A histidine on a helix of the target, a VOC domain-containing protein from Actinomycetota, sat where the heavy and light chains of this antibody Fv met, with side chains from both reaching toward it.

Target sequence: MNDAPVATLKMVTLDCGDPGASATFWSALLGWTVVHAEKDYAMLQGPSSALGFGRVENYQRPGWPNTQGSKQFHFDLAVDDLDAATEAAVHLGAIVPDEQPGETWRVLLDPAGHPFCLTNAANWG

Starting Fv: VH: QVQLVQSGAEVKKPGASVKVSCKASGYISKFTPFNWVRQATGQGLEWMGWMLLDSGSTGYAQKFQGRVTMTRNTSISTAYMELSSLRSEDTAVYYCARYVDIKSGDGYTQSIVWGQGTTVTVSS VL: QSVLTQPPSVSAAPGQKVTISCSGSSSDLERGVFYWYQQLPGTAPKLLIYSFSYRASGIPDRFSGSKSGTSATLGITGLQTGDEADYYCGTVFVSSNIYEVFGGGTKLTVL

Predicted complex (target, then binder):
């Protein structure tokens, strides 16, 4: 019997108001290539997966802090230096909210308001 | 509301050093660094580097490596930028700046708070 | 070694629309994140647009930003005499270090 999986995760898609802007931010942050960039859709191709960005009419940002559950998912990203990576992300258009629930990771918001976390790469082994 | 107040104008000779201060008032996030940017007369903006007040961590633009040092005094919420081996082309207005995050409805937007600028004149 | 090129000046009448271009000379800038500053005479710069199209806090919607290839464009509609200023684009490229580059600036004259 092969232990082949039933499915393969190919892409995560983020809702946004401006797919091109979101794709540019994440392309700069991750170093992934923009492979599609249209008004209503954009896509990055990474080494093993993709990120999509779908435009939503009258887009509304997730809330932070997540007291009303508007954020259901987030990315965890490994970085070598939290302070340097935070500064780089802010220059790219990220936001550092005041509400920070942990000490060994840092919550940022992308330009579309999606929370994501930076953590030291050493913590991933 | 955050305000950034910089030290006064300086006149220096070539080869000297200058140290510009930037004092923050009001609440500041410990995770948002100070940035230093300069502007020579009739020229564009030039980013010099960043320094995090809390940890003292820094990152310098390549052009200024070896000549710039950014430090802080956390007890008085003050960042410093020191530029050594001054040349006439270092004549500029030097700004400190911080990105701030403005809550708007359910989300946030970026803004920047700038110091008033410090004019440094390097003349022989 | 990236150079950002802006027209040295643009002009338009009150109430009109103007666009200001910002063009990168390197293919690396296709993944650069662009932003725009306004600088009124004798003042510090003011952030208008970050991440290509997002307006900074307090910036009216008559200011807009967009991307086309390695270029960014600032649009200003309903021109007012108070819009007369220098406008700078900037781009961030991140590798092992942060590289931030500004354009040379564009003087907007409202005639």
């Amino acid at each position: 019997m092969n232990d082949a999986p039933v499915a393969t995760l190919k892409m995560v898609t983020l809702d946004c108001g401006d797919p091109g802007a979101s794709a540019t931010f994440w392309s700069a942050l991750l170093g992934w290539t923009v492979v599609h960039a249209e008004k209503d859709y954009a896509m990055l191709q990474g080494p093993s997966s993709a990120l999509g960005f779908g435009r939503v009419e009258n887009y509304q940002r997730p809330g932070w802090p997540n007291t009303q559950g508007s954020k259901q998912f987030h990315f965890d990203l490994a970085v070598d230096d939290l302070d340097a990576a935070t500064e780089a992300a802010v220059h790219l258009g990220a936001i550092v909210p005041d509400e920070q629930p942990g000490e060994t990771w840092r919550v940022l918001l992308d330009p579309a308001g999606h929370p994501f976390c930076l953590t030291n790469a050493a913590n991933w082994g | 509301q955050v305000q950034l107040v910089q030290s006064g104008a300086e006149v220096k000779k070539p080869g000297a050093s200058v140290k510009v201060s930037c004092k923050a008032s009001g609440y500041i996030s410990k995770f948002t660094p100070f940035n230093w940017v300069r502007q020579a007369t009739g020229q564009g903006l030039e980013w010099m580097g960043w320094m995090l007040l809390d940890s003292g961590s820094t990152g310098y633009a390549q052009k200024f490596q070896g000549r710039v040092t950014m430090t802080r005094n956390t007890s008085i919420s003050t960042a410093y930028m020191e530029l050594s081996s001054l040349r006439s082309e270092d004549t500029a207005v030097y700004y400190c700046a911080r990105y701030v995050d403005i809550k708007s409805g359910d989300g946030y937007t970026q803004s920047i708070v700038w110091g008033q600028g410090t004019t440094v004149t390097v003349s022989s | 070694q990236s150079v950002l090129t802006q027209p040295p000046s643009v002009s338009a009448a009150p109430g009109q629309k103007v666009t200001i271009s910002c063009s990168g000379s390197s293919s690396d800038l296709e993944r650069g994140v662009f932003y725009w500053y306004q600088q009124l005479p004798g003042t510090a710069p003011k952030l208008l647009i970050y991440s290509f199209s997002y307006r900074a806090s307090g910036i009216p919607d008559r200011f807009s930003g967009s991307k086309s290839g390695t270029s960014a464009t600032l649009g200003i509609t309903g021109l007012q005499t108070g819009d007369e200023a220098d406008y700078y684009c900037g781009t961030v490229f991140v590798s092992s270090n942060i590289y931030e580059v500004f354009g040379g600036g564009t003087k907007l004259t409202v005639l």

All structures and outcomes here are model predictions, untested by experiment. Numbering is sequential along each chain; binder residues are marked heavy-chain or light-chain, and unmarked residues belong to the target. The histidine, His91, began with hydrogen bonds to heavy-chain Asn35 and light-chain Glu100. Each variant was ranked against the incumbent, the best design up to that point.

## Round 1: light-chain Phe52Ile

In CDR-L2, isoleucine replaced a phenylalanine that rested against the target's Thr24. With this substitution, predicted binding improved greatly, and the variant became the incumbent. The isoleucine reached both Ala21 and Thr24, while neighbouring light-chain Ser51 gained a hydrogen bond to the Leu92 backbone. A branched aliphatic group probably fitted this helix better than a flat ring.

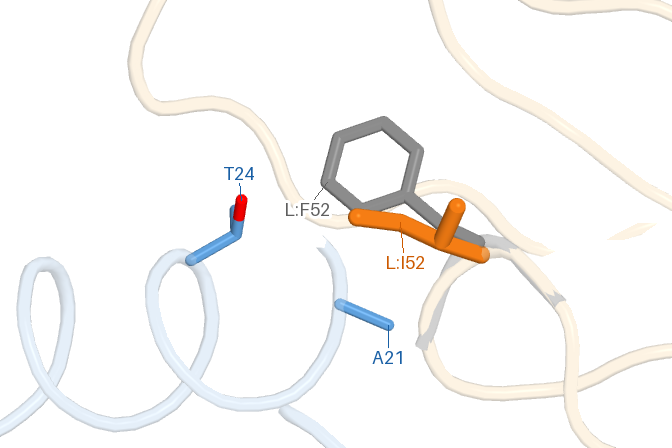
Light-chain Phe52Ile, with the old side chain gray, the new one orange, and target residues Ala21 and Thr24 blue. In every panel, a dashed line is a polar contact in that particular model; some don't hold up in repeat predictions, and the text doesn't count them.

## Round 2: heavy-chain Gln110Trp

This CDR-H3 glutamine hydrogen-bonded to the backbone of Val90 and Ala94 and lay against Gly93. The binder bearing tryptophan was predicted to engage less tightly than the incumbent. The indole touched Gly93 and Ile95 without those bonds, and heavy-chain Asn35 lost its bond to His91. Added surface apparently could not replace an amide matched to exposed backbone.

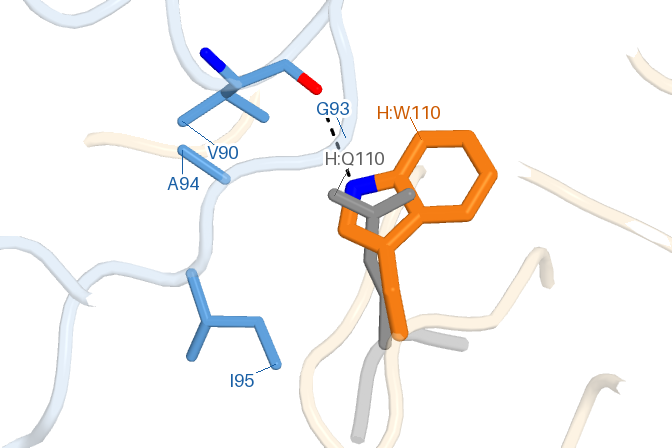
Heavy-chain Gln110Trp beside target Val90, Gly93, Ala94 and Ile95.

## Round 3: heavy-chain Phe31Tyr

The substitution added a hydroxyl to a CDR-H1 ring lying against Val96, Gln100 and Arg106. As I read the prediction, it was a non-event for binding, and the incumbent stayed. Tyrosine kept the same partners, which suggested that the hydroxyl had little to contribute.

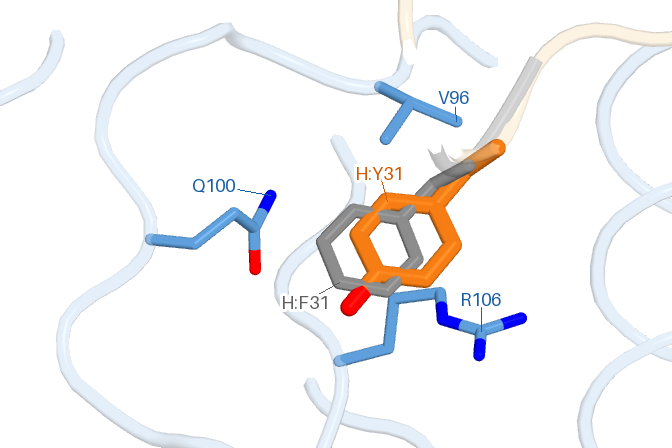
Heavy-chain Phe31Tyr with target Val96, Gln100 and Arg106.

## Round 4: heavy-chain Trp50Phe

The CDR-H2 tryptophan spanned Asp83, Ala84 and Glu87 on the helix carrying His91. When phenylalanine took its place, modelled binding weakened. The smaller ring retained only Glu87, so the breadth of the indole was probably needed to cover this turn of helix.

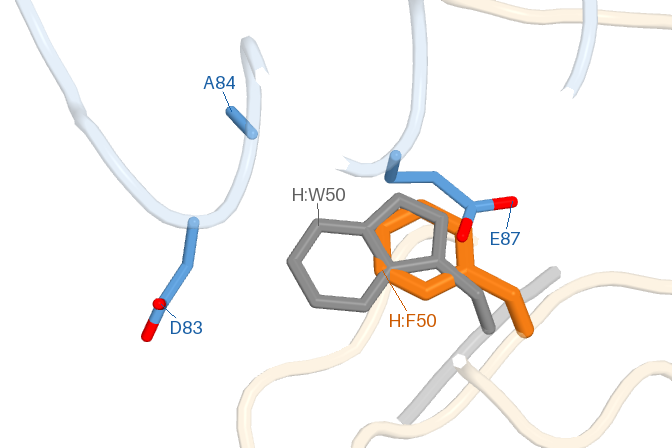
Heavy-chain Trp50Phe with target Asp83, Ala84 and Glu87.

## Round 5: light-chain Tyr50His

This framework tyrosine, just before CDR-L2, leaned on Gly93. The histidine variant was computed to hold the target far less tightly than the incumbent. Histidine found no lasting contact, and hydrogen bonds to the backbone of Trp64, Leu92 and Val96 disappeared elsewhere. I suspect that the larger ring, lying close over a glycine, helped seat both chains.

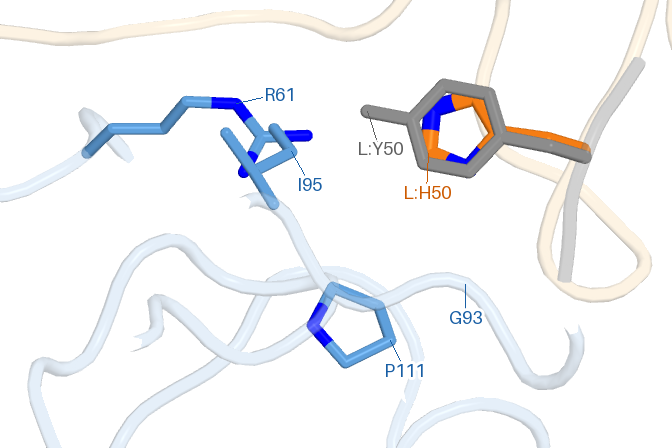
Light-chain Tyr50His among target Arg61, Gly93, Ile95 and Pro111.

## Round 6: heavy-chain Gln110Phe

Phenylalanine now replaced the glutamine that bonded to the Val90 and Ala94 backbone. To my eye, this was a large loss for predicted binding. The ring touched only Ile95, and light-chain Tyr50 came away from Gly93. Both aromatic replacements had forfeited the backbone bonds, pointing to a need for polar complementarity here.

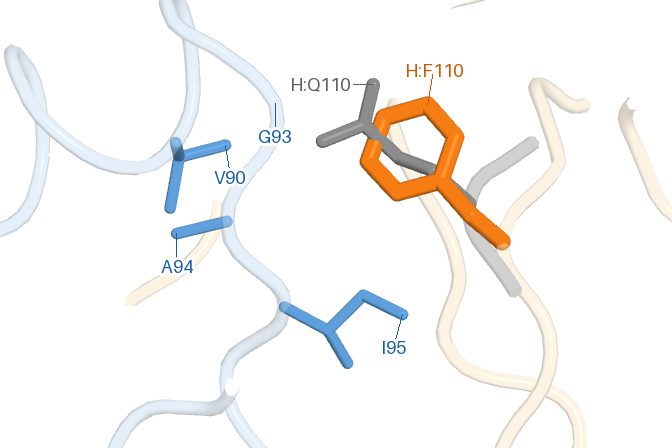
Heavy-chain Gln110Phe beside target Val90, Gly93, Ala94 and Ile95.

## Round 7: light-chain Val92Thr

This CDR-L3 valine nestled against His91 and Leu92. When the similarly shaped threonine was introduced, predicted binding was essentially unchanged, so valine stayed. Threonine kept both partners and added a hydrogen bond to the His91 backbone, which may only have repaid the cost of stripping water from its hydroxyl.

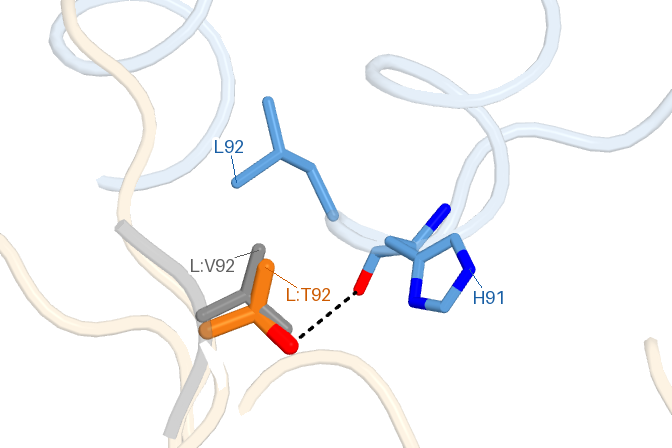
Light-chain Val92Thr with target His91 and Leu92.

## Round 8: light-chain Val92Ser

The same valine, against His91 and Leu92, was trimmed to serine. This binder was expected to engage about as tightly as the incumbent, which was retained. Serine touched His91 and bonded to its backbone but let go of Leu92, plausibly an even trade of nonpolar contact for polar.

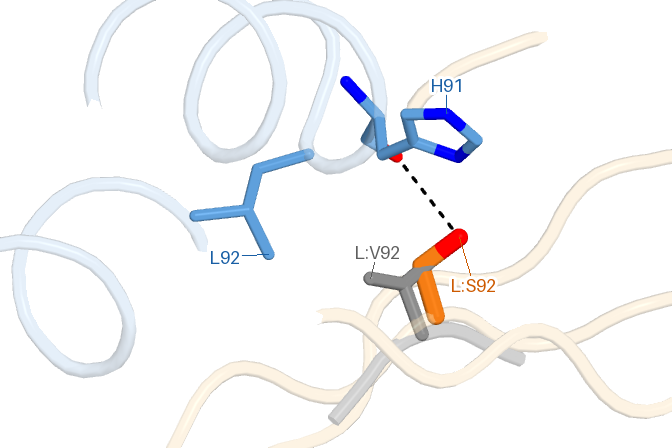
Light-chain Val92Ser with target His91 and Leu92.

## Round 9: heavy-chain Ser57Tyr

In CDR-H2, this serine sat against Asp83 and hydrogen-bonded to it. The way I see it, tyrosine was a loss for modelled binding. It met Ala84 instead, while heavy-chain Trp50 lost Asp83 and light-chain Glu100 lost His91. The longer side chain probably carried its hydroxyl past the carboxylate.

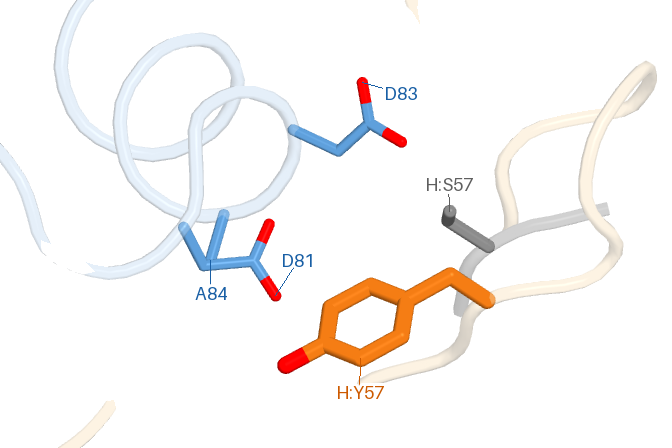
Heavy-chain Ser57Tyr near target Asp81, Asp83 and Ala84.

## Round 10: heavy-chain Pro33Ser

This CDR-H1 proline rested against Glu87. With serine introduced, predicted binding improved, and the variant became the incumbent. The new residue hydrogen-bonded to Glu87. Proline has no hydrogen-bond donor to offer a carboxylate, so supplying one was the likely benefit.

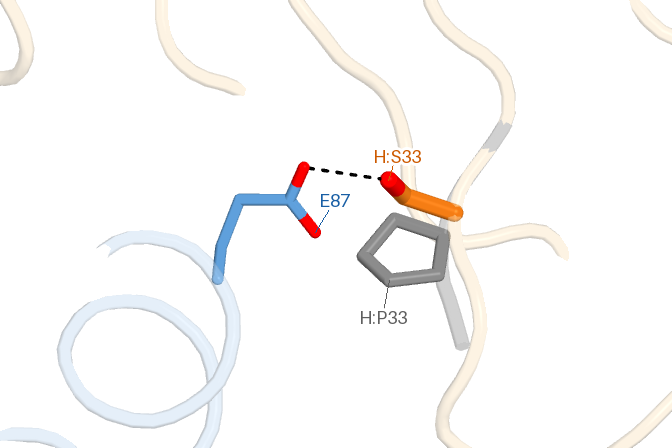
Heavy-chain Pro33Ser beside target Glu87.

## Round 11: light-chain Ser51Lys

The CDR-L2 serine bonded to the Leu92 backbone and touched Pro111. The binder bearing lysine was predicted to engage far less tightly than the incumbent. Lysine only grazed those residues, and heavy-chain Tyr108 and heavy-chain Gln110 lost contact with Pro97 and Gly93, respectively. A long, charged side chain probably could not fit and shifted the Fv.

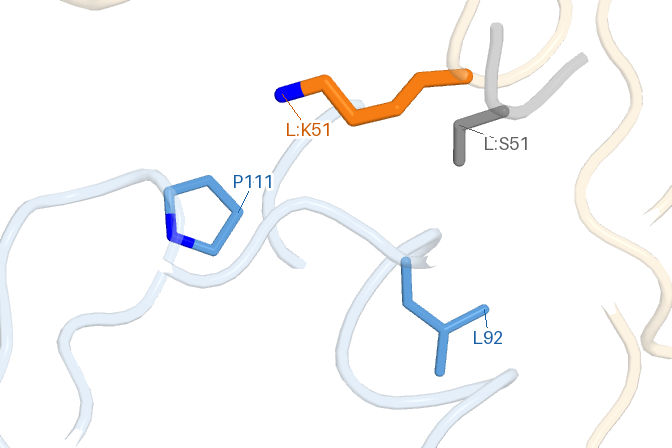
Light-chain Ser51Lys near target Leu92 and Pro111, with the old binder superposed on the new pose.

## Round 12: heavy-chain Phe31Ile

Isoleucine replaced the ring contacting Val96, Gln100 and Arg106. I would call it neutral for computed binding, and phenylalanine was kept. Isoleucine reached the same residues, as tyrosine had, so the position seemed to accept hydrophobic bulk whether aromatic or not.

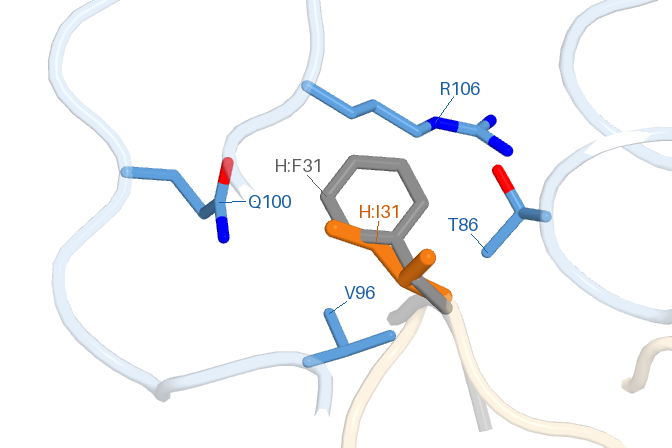
Heavy-chain Phe31Ile among target Thr86, Val96, Gln100 and Arg106.

## Round 13: heavy-chain Tyr27Asn

This CDR-H1 tyrosine lay against Asp98 in a target loop. When asparagine was substituted, modelled binding hardly moved, and the incumbent stood. Asparagine made no persistent contact, suggesting that the ring had contributed little.

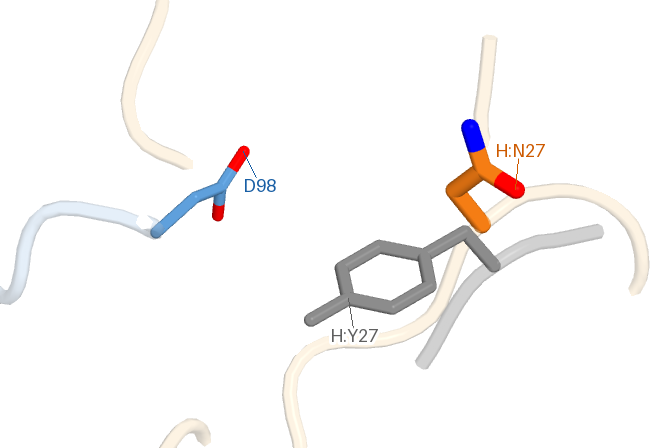
Heavy-chain Tyr27Asn near target Asp98.

## Round 14: light-chain Val33Ile and Glu100Val

The CDR-L1 valine touched Thr24 and Leu92, while the CDR-L3 glutamate hydrogen-bonded to His91. The binder bearing both substitutions was predicted to engage about as tightly as the incumbent and was not carried forward. Isoleucine added Phe25, whereas the new valine merely brushed His91. A gain may have cancelled a loss, or neither change mattered much.

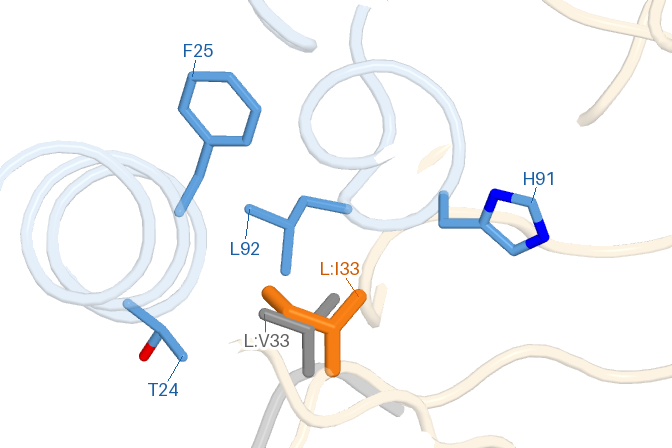
Light-chain Val33Ile, shown with target Thr24, Phe25, His91 and Leu92.

## Round 15: heavy-chain Asp106Asn and Thr109Leu

Both CDR-H3 residues only skimmed the target, the aspartate at Gln60 and Arg61 and the threonine at Arg61 and Ile95. As I see it, the pair made no real difference to predicted binding, and the incumbent remained. Asparagine brushed the loop from Arg61 to Trp64, and leucine stayed loosely beside Arg61 and Ile95. Both side chains were probably too lightly engaged to matter.

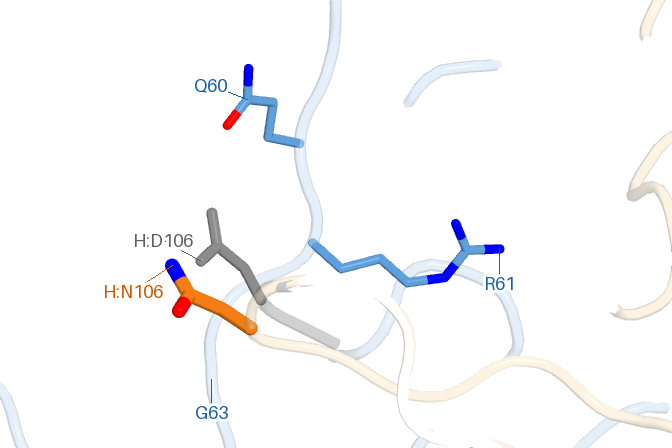
Heavy-chain Asp106Asn near target Gln60, Arg61 and Gly63.

## Round 16: heavy-chain Asp101Ala and light-chain Gly32Ser

The CDR-H3 aspartate lay against Ile95, and the CDR-L1 glycine scarcely reached Thr24. When both substitutions were introduced, predicted binding improved, giving a new incumbent. Alanine only grazed Ile95 and Val96, and serine Thr24. Nearby, however, heavy-chain Thr32 gained contact with Val96, while heavy-chain Asp106 and light-chain Arg31 bonded to the backbone of Trp64 and Ser27, respectively. Removing a negative charge beside hydrophobic residues and near Asp98 may have helped, as may stiffening the light-chain loop, but neither substitution was tested alone.

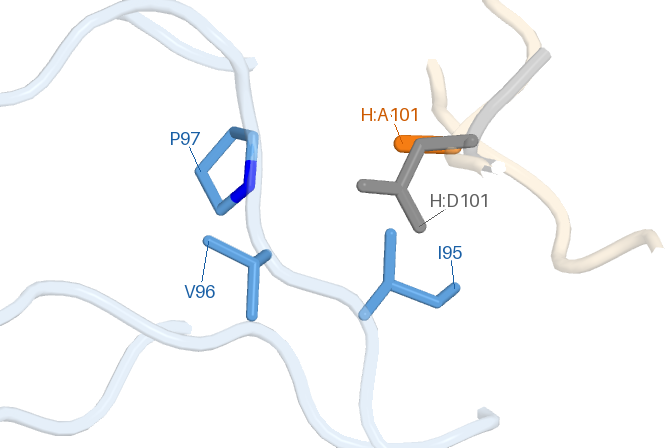
Heavy-chain Asp101Ala beside target Ile95, Val96 and Pro97.

## Round 17: light-chain Ile52Met and Val92Tyr

The isoleucine contacted Ala21 and Thr24, and the valine His91 and Leu92. The binder bearing both substitutions was computed to engage less tightly than the incumbent. Methionine kept the same partners and tyrosine added Ala88, but light-chain Val94 and light-chain Ile98 both lost Ala88, and light-chain Val33 lost Thr24. The tyrosine may have crowded its neighbours, although methionine could share the responsibility.

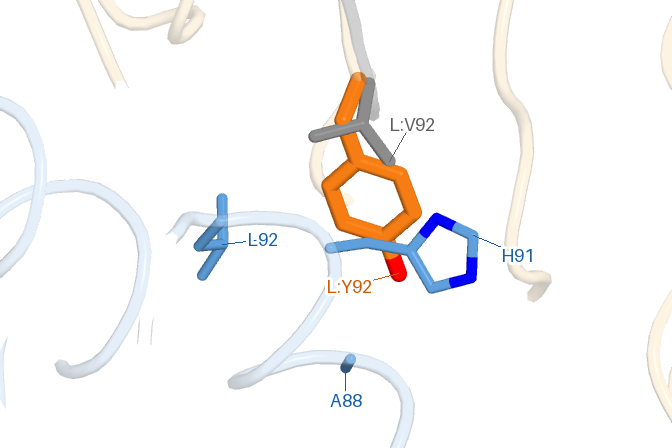
Light-chain Val92Tyr with target Ala88, His91 and Leu92.

## The best design and what the target wants

The incumbent from round 16 ranked highest, with predicted binding far better than that of the start. It carried light-chain Phe52Ile and Gly32Ser, together with heavy-chain Pro33Ser and Asp101Ala.

Final Fv: VH: QVQLVQSGAEVKKPGASVKVSCKASGYISKFTSFNWVRQATGQGLEWMGWMLLDSGSTGYAQKFQGRVTMTRNTSISTAYMELSSLRSEDTAVYYCARYVAIKSGDGYTQSIVWGQGTTVTVSS VL: QSVLTQPPSVSAAPGQKVTISCSGSSSDLERSVFYWYQQLPGTAPKLLIYSISYRASGIPDRFSGSKSGTSATLGITGLQTGDEADYYCGTVFVSSNIYEVFGGGTKLTVL

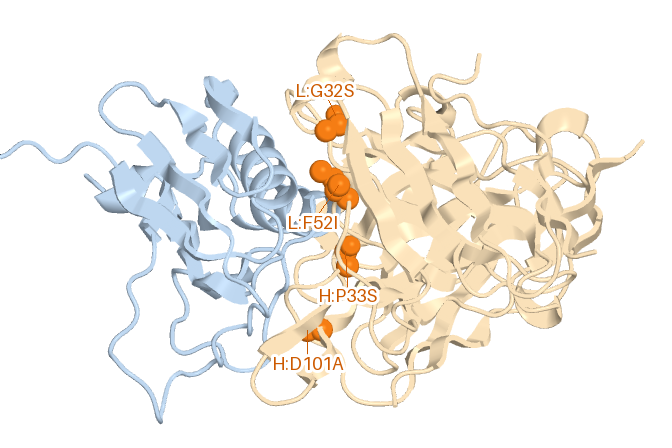
The final complex, with the target pale blue, the binder pale orange, and side chains that differ from the start as orange spheres.

Along the helix from Asp83 to Leu92, the predictions favoured short hydrogen-bond donors facing the acids: heavy-chain Ser33 at Glu87 and heavy-chain Ser57 at Asp83, with the broad ring of heavy-chain Trp50 alongside. Where that helix ended and exposed its backbone, they favoured the amide of heavy-chain Gln110, the small hydroxyl of light-chain Ser51, and light-chain Tyr50 over Gly93. Against Ala21 and Thr24, they preferred the branched, aliphatic light-chain Ile52 to phenylalanine.

There was latitude at heavy-chain 31 among bulky hydrophobic residues, at light-chain 92 among small ones, and at heavy-chain 27. The predictions argued against putting aromatic or long charged side chains in place of the glutamine and serines that bonded to the target, against shrinking the ring at position 50 of either chain, and, more tentatively, against an acid at heavy-chain 101 or bulk at light-chain 92.